# Mutating a minibinder against 5'-methylthioadenosine nucleosidase

Target, 5'-methylthioadenosine nucleosidase from Pseudomonadota: MSNQPITPGNTLIVVALEDELPEYMVPGWKVVYTGVGKVNAAIAATEAVLEARPAHLINYGTAGTLNPEITGLNRVSYIVQRDMDVRPLGFKLGHTPFDTINHIDLSGTGVSLGTGDHFVTTPPELITDIVDMEAYALAKVAKSFECDLQCWKYISDNADDNAADQWAENVAKGAHAFVEQVITPLKNETYRSF

Starting design, an 81-residue minibinder: SRAAAIARLNALFSRENFELEEMFARLRREYRRARRENPGGGDRRRIDREFVRELRRERREIRRRYRREFRRLWRAILRAR

Co-folded model of the target and the binder:
């Protein structure tokens, strides 16, 4: 774990799709686009971490919410793999066989997130506040390479029958919130420190 | 129907993930073996670079095969309303 403050030079911003955060919105920061799903996220993050050797990863993306009271941009503090189901062999839902941990805690106060490789339009059996398709994989990579991870998700849809239309309408809206609430403050802190 | 299109999209994700996972597992095993067999800073950097190069190449090939179908299905979902 790094004691280093977050700076553009030691940090990768990690996003699934360019539509979620166009690179021009974060000038001076390196953005890695992983593609959709846990496997794409794990591979792309592994490539990027081995190449750049960052101290920090900041994941940004969209998420569906299972709780209508959760809106806007949210920090994530708890991630489970919602689609790991080996219960026929006696393991609990969300538990990877032979792993020593069954969830990943992130720093700060935030919401719970269930990562899985399906676009959710009906509530998953494993209950969390919000759902995505990448964050658990990114957290595993971060732990494996001893990078600090922050995860920020903008609520683009309600994970219901209308989720696809809502996502399409809202996918770009969260980028401004992320820049204003997360990136700009970090840039200002860096400037003051020099 | 929209439900059928979403089901096909999720099946596409599963097929791509299967191919990616098989490729990633194979390359990770080779990488771990190379790292164990070659202690030392200089060889470490070369081994890392080779792993990244192979990951990018093989991932790009797999994703290219699935990208066109993904775009087609996604557009169909949005039109189906």
């Amino acid at each position: 774990m790094s004691n280093q403050p977050i700076t553009p030079g030691n940090t990768l911003i990690v996003v699934a799709l360019e539509d979620e955060l166009p690179e021009y919105m974060v000038p001076g920061w390196k953005v890695v686009y992983t593609g959709v799903g846990k496997v794409n996220a794990a591979i792309a993050a592994t490539e990027a971490v081995l190449e750049a050797r960052p101290a920090h990863l900041i994941n940004y993306g969209t998420a569906g919410t299972l709780n209508p009271e959760i809106t806007g941009l949210n920090r994530v503090s708890y991630i489970v793999q919602r689609d790991m189901d080996v219960r026929p062999l006696g393991f609990k839902l969300g538990h990877t066989p032979f792993d020593t941990i069954n969830h990943i805690d992130l720093s700060g106060t935030g919401v719970s997130l269930g990562t899985g490789d399906h676009f959710v339009t009906t509530p998953p059996e494993l209950i969390t506040d919000i759902v995505d398709m990448e964050a658990y994989a990114l957290a595993k990579v971060a732990k494996s390479f001893e990078c600090d991870l922050q995860c920020w998700k903008y609520i683009s849809d309600n994970a219901d029958d209308n989720a696809a239309d809502q996502w399409a309408e809202n996918v770009a809206k969260g980028a401004h919130a992320f820049v204003e609430q997360v990136i700009t403050p970090l840039k200002n802190e860096t400037y003051r420190s020099f | 129907s929209r439900a059928a299109a979403i089901a096909r999209l999720n099946a596409l994700f599963s097929r791509e993930n299967f191919e990616l996972e098989e490729m990633f597992a194979r390359l990770r095993r080779e990488y771990r073996r190379a790292r164990r067999e070659n202690p030392g800073g200089g060889d470490r950097r070369r081994i890392d670079r080779e792993f990244v190069r192979e990951l990018r190449r093989e991932r790009r090939e797999i994703r290219r095969r699935y990208r066109r179908e993904f775009r087609r299905l996604w557009r169909a979902i949005l039109r189906a309303r």

Two binder helices lie against the target helix running from V39 to E51, which offers both hydrophobic and acidic side chains. The site also includes target loops around V36 and H118, and a helical stretch from A164 to A168.

Every structure and effect on binding here is computed by a model, not measured. Each mutation is made in the working design, the best so far, and compared with it.

## Design 1

Q: Binder R63, on helix 2, only grazes target G35 and N40. What does R63Q do?

A: It is predicted to be tolerated, with no clear gain, and is not kept. Q63 hydrogen-bonds to the target's T34 backbone and N40, but binder R59 loses those same bonds. The exchange may cancel out, despite added contacts farther along the helix.

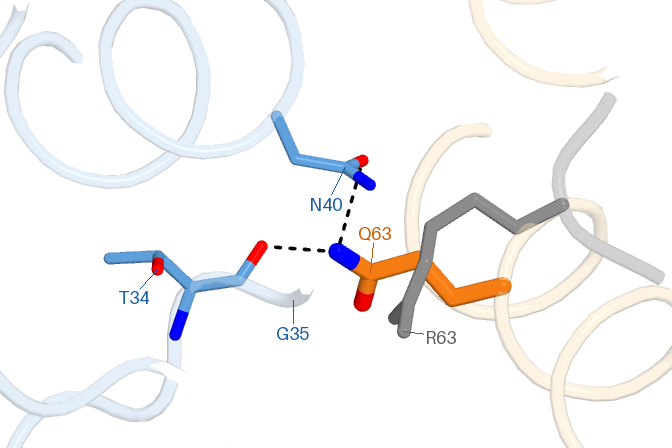
R63Q beside target T34, G35 and N40, with the old side chain gray, the new one orange and target residues blue. Only one of the repeated predictions is pictured each time, with dashes for its possible hydrogen bonds; the description keeps to bonds found in a majority of the models.

## Design 2

Q: On helix 1, binder E16 makes marginal contact with target N40. How does the charge reversal E16R fare?

A: Predicted binding is about level, so the working design stands. R16 hydrogen-bonds to the backbone of target V36, a benefit perhaps offset by binder L78 losing contact with target A168.

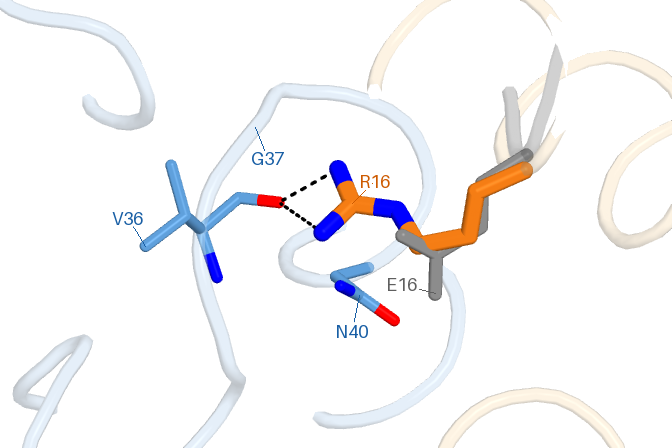
E16R with target V36, G37 and N40.

## Design 3

Q: Binder Y31, on helix 1, brushes target L50. What follows from Y31R?

A: The result is a predicted gain, and Y31R is carried forward. R31 also just brushes L50, so the contacts do not explain the improvement.

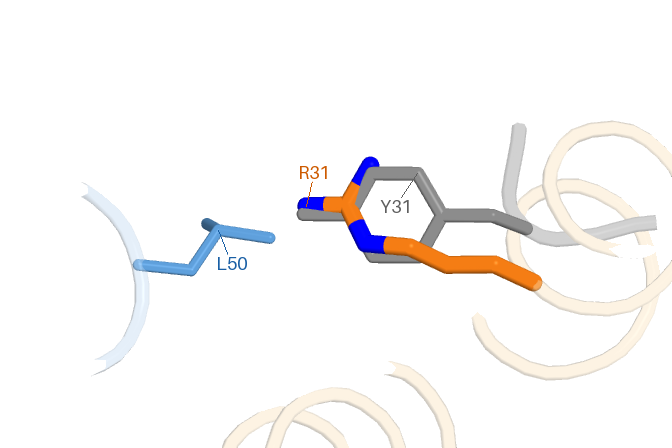
Y31R near target L50.

## Design 4

Q: With R31 in place, binder E16 still scarcely reaches target N40. What does E16R do here?

A: This design is far more likely to bind, by the model, and becomes the working design. R16 again bonds to the target's V36 backbone, now with no contact lost elsewhere. That difference may contribute, and it suggests that a mutation's value depends on the surrounding sequence.

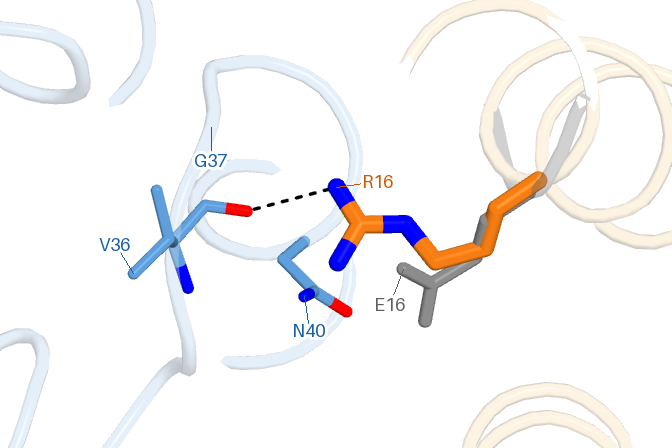
E16R alongside target V36, G37 and N40.

## Design 5

Q: Binder R56, on helix 2, forms salt bridges with target E47 and E51. What is the effect of R56Q?

A: There is a large predicted loss, so R56 stays. Glutamine still rests against E47 and hydrogen-bonds to E51, but a neutral side chain cannot form salt bridges. This acidic pair probably needs a positive partner.

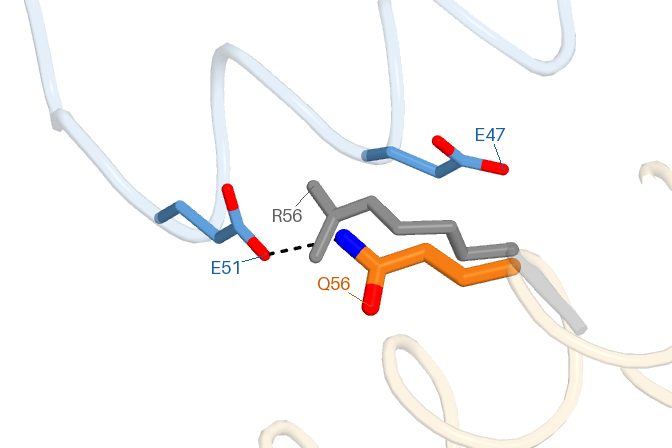
R56Q facing target E47 and E51.

## Design 6

Q: The ring of binder F13, on helix 1, sits against target V36 and M133. How does F13T compare?

A: It is expected to be a much weaker binder and is dropped. The model cannot place it reliably. Small, polar threonine probably cannot cover the hydrophobic surface that the ring spans.

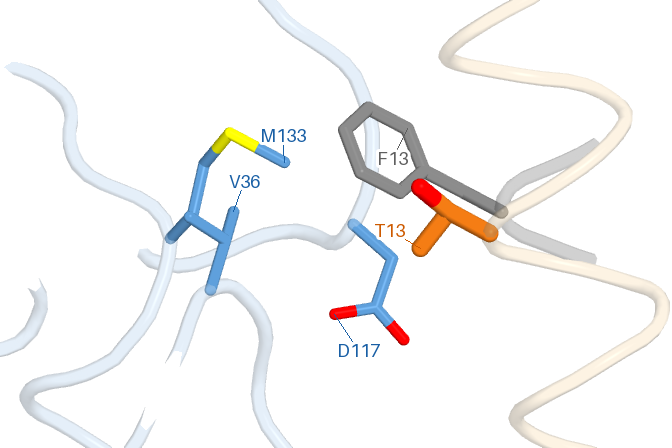
F13T with target V36, D117 and M133.

## Design 7

Q: Binder F24, on helix 1, lies against target I43 and T46. What happens with F24M?

A: The mutation is predicted to be very damaging, and F24 remains. No dependable binding arrangement emerges. Methionine is also hydrophobic, so the ring's breadth and rigidity may be what matters.

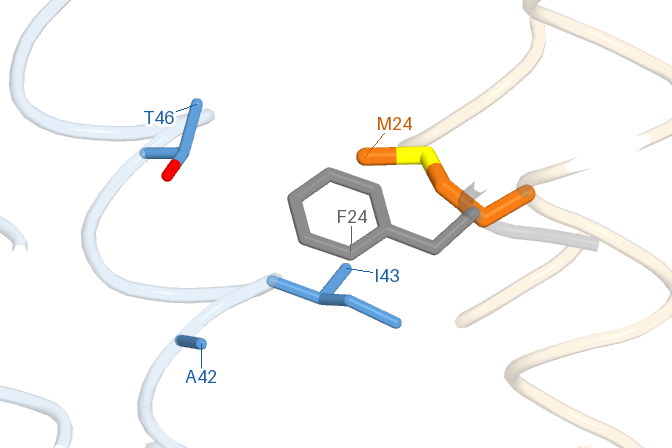
F24M beside target A42, I43 and T46.

## Design 8

Q: Binder L55, on helix 2, nestles against target I43 and E47. What does L55I change?

A: Predicted binding falls sharply, and leucine is retained. The variant's position on the target is uncertain. Isoleucine is the same size but branches nearer the backbone, which may spoil the fit or suit the helix less well.

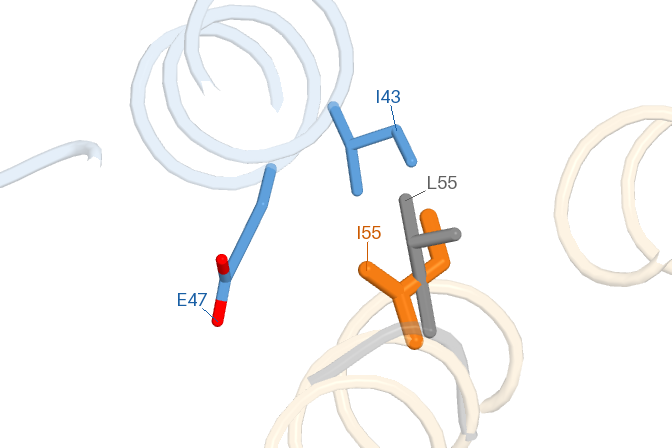
L55I with target I43 and E47.

## Design 9

Q: From helix 2, binder R59 hydrogen-bonds to the target's T34 backbone and N40, contacts I43 and A44, and forms a salt bridge with E47. How does R59Y fare?

A: By the model, it is far less likely to bind, and it is set aside. Its contacts cannot be assigned with confidence. A rigid, neutral ring presumably cannot reproduce arginine's combination of reach, charge and hydrogen bonding.

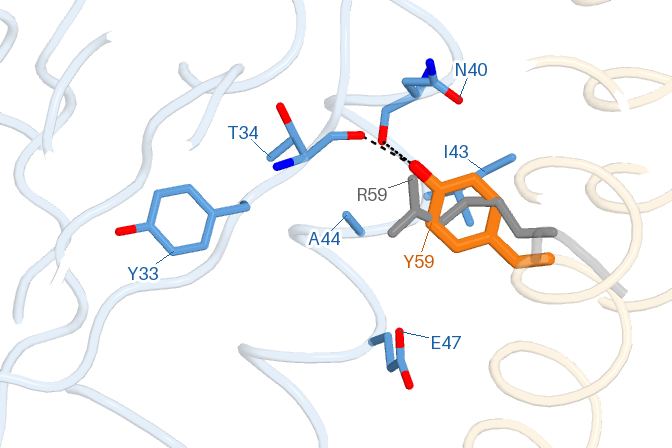
R59Y among target Y33, T34, N40, I43, A44 and E47.

## Design 10

Q: Binder F51, on helix 2, leans on target L50. What comes of F51R?

A: A large predicted loss leaves the working design unchanged. The model finds no convincing placement, possibly because a charged side chain is a poor partner for leucine.

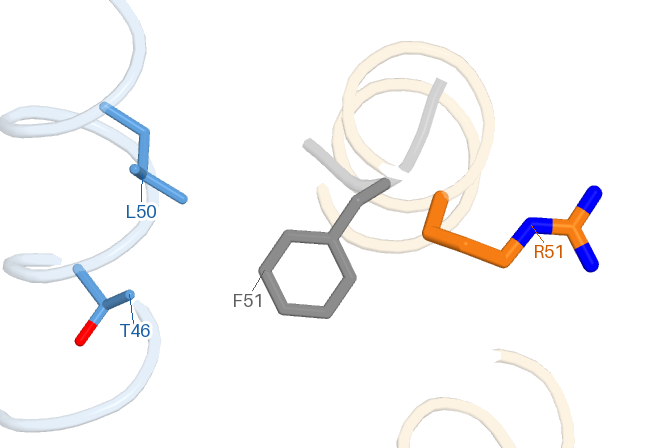
F51R near target T46 and L50.

## Design 11

Q: Binder R63 lightly contacts target T34, G35 and N40. What does R63Y do?

A: It is predicted to be highly damaging and is not kept. There is no reliable complex to inspect, but a bulky ring may not fit so close to the target loop.

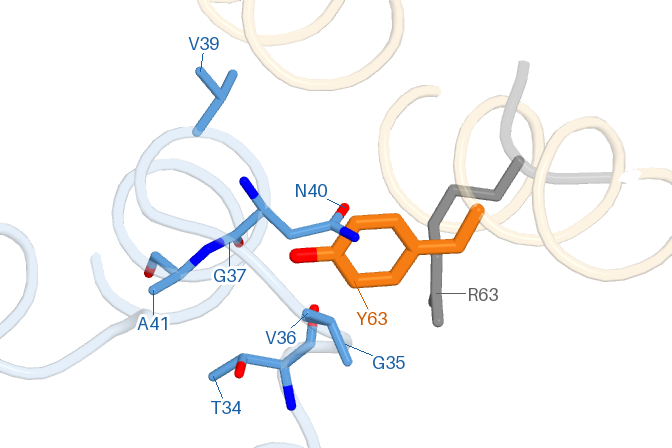
R63Y, laid onto the earlier design's pose, with target T34 to G37 and V39 to A41.

## Design 12

Q: In the working design carrying R16 and R31, binder R63 skims target T34, G35 and N40. How does R63Q fare in this setting?

A: This time a much weaker binder is expected, so R63 stays. Q63 bonds to the T34 backbone, while binder R59 loses its bonds to T34 and N40, and binder V52 parts from target E47. These losses probably outweigh the gains, which include binder W74 meeting target F119.

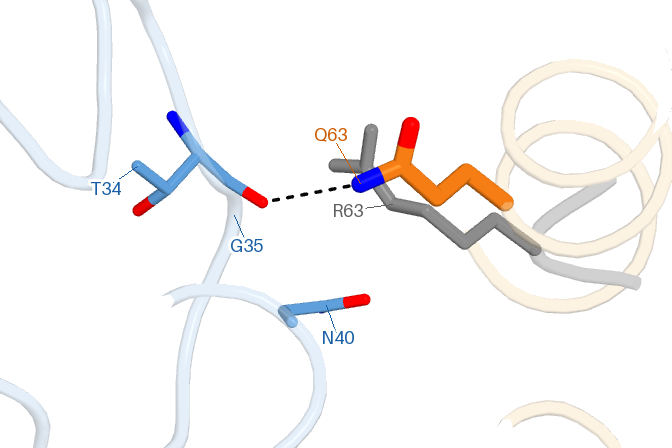
R63Q with target T34, G35 and N40.

## Design 13

Q: Near the end of helix 2, binder L78 rests on target A164 and A168. What is the effect of L78F?

A: The mutation is predicted to be advantageous and joins the working design. F78 keeps both alanine contacts and reaches target F119 and W167, so the larger ring likely fills this partly aromatic patch better. Binder W74 trades target A164 for L17, binder F24 adds target A42, and binder R59 loses its salt bridge with target E47.

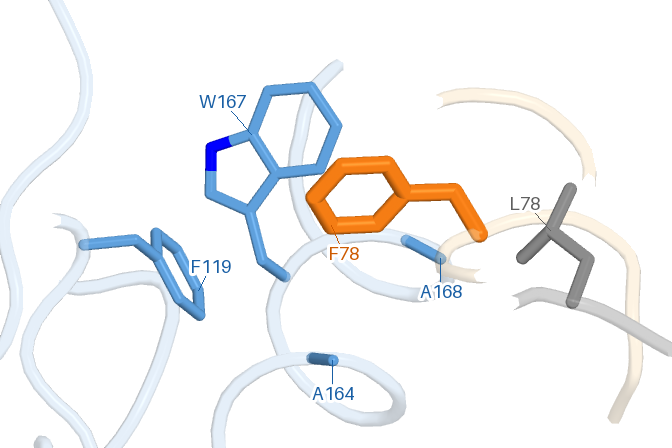
L78F, with the old binder laid onto the new pose, beside target F119, A164, W167 and A168.

## Design 14

Q: Binder F51 still lies against target L50. What happens with F51N?

A: The model rates binding far less likely, and F51 is retained. The variant has no trustworthy placement. Both small, neutral asparagine and long, charged arginine fare badly here, which points to a need for hydrophobic contact.

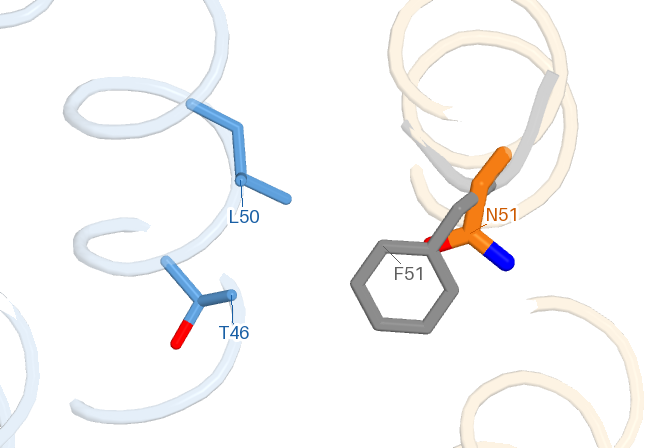
F51N beside target T46 and L50.

## Design 15

Q: Binder R63 remains at the fringe of target T34, G35 and N40. How does R63K compare?

A: It brings a predicted loss and is not adopted. K63 settles against N40, while binder R59 loses its hydrogen bond to N40 and regains the salt bridge with target E47. Positive charge alone seems insufficient, perhaps because lysine, like glutamine, disturbs R59.

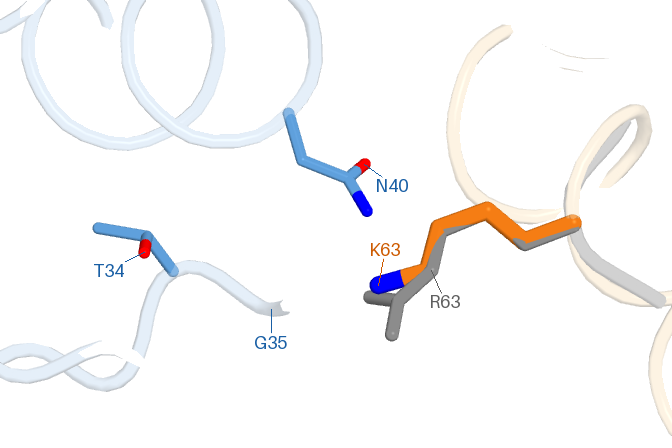
R63K near target T34, G35 and N40.

## Design 16

Q: Binder L20, on helix 1, contacts target V39 and I43. What does L20M do?

A: The design is expected to be a weaker binder, so L20 stays. M20 keeps both contacts and adds target N40, leaving the loss unexplained by contacts alone. Methionine's greater flexibility may carry a cost.

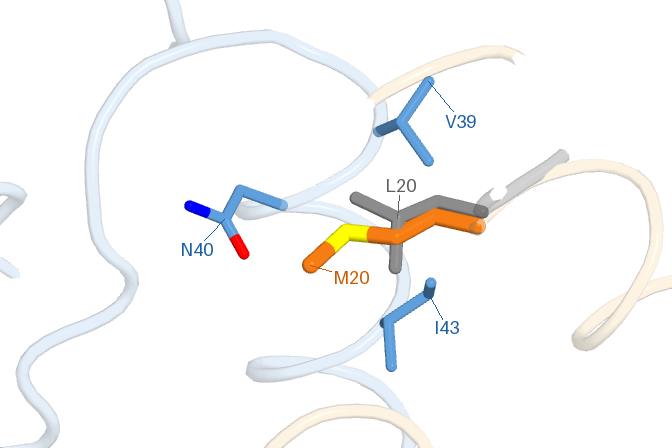
L20M with target V39, N40 and I43.

## What this target wants

The best overall is design 13, which carries Y31R, E16R and L78F and is far more likely to bind than the start, by the model.

Its sequence: SRAAAIARLNALFSRRNFELEEMFARLRRERRRARRENPGGGDRRRIDREFVRELRRERREIRRRYRREFRRLWRAIFRAR

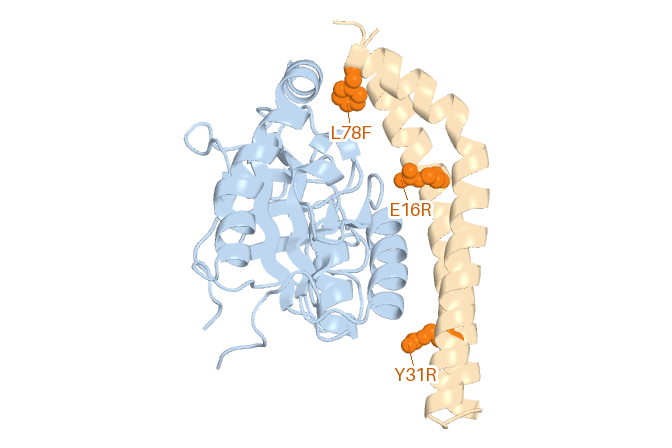
The final complex, with the target pale blue, the binder pale orange and the side chains changed by E16R, Y31R and L78F as orange spheres.

The predictions favor closely fitted hydrophobic side chains: binder F13 against target V36 and M133, binder L20, F24 and L55 around target I43, binder F51 on target L50, and binder F78 beside target F119 and W167.

They also favor arginine at binder position 56 for target E47 and E51, at 59 for the target's T34 backbone and N40, and, with R31 present, at 16 for the target's V36 backbone. Arginine is preferred at binder positions 31 and 63 too, despite little direct contact.

The changes to avoid, by the model, are polar replacements for binder F13 or F51, methionine at 20 or 24, isoleucine at 55, loss of charge at 56, tyrosine at 59 or 63, and neighbors that disrupt the hydrogen bonds of R59.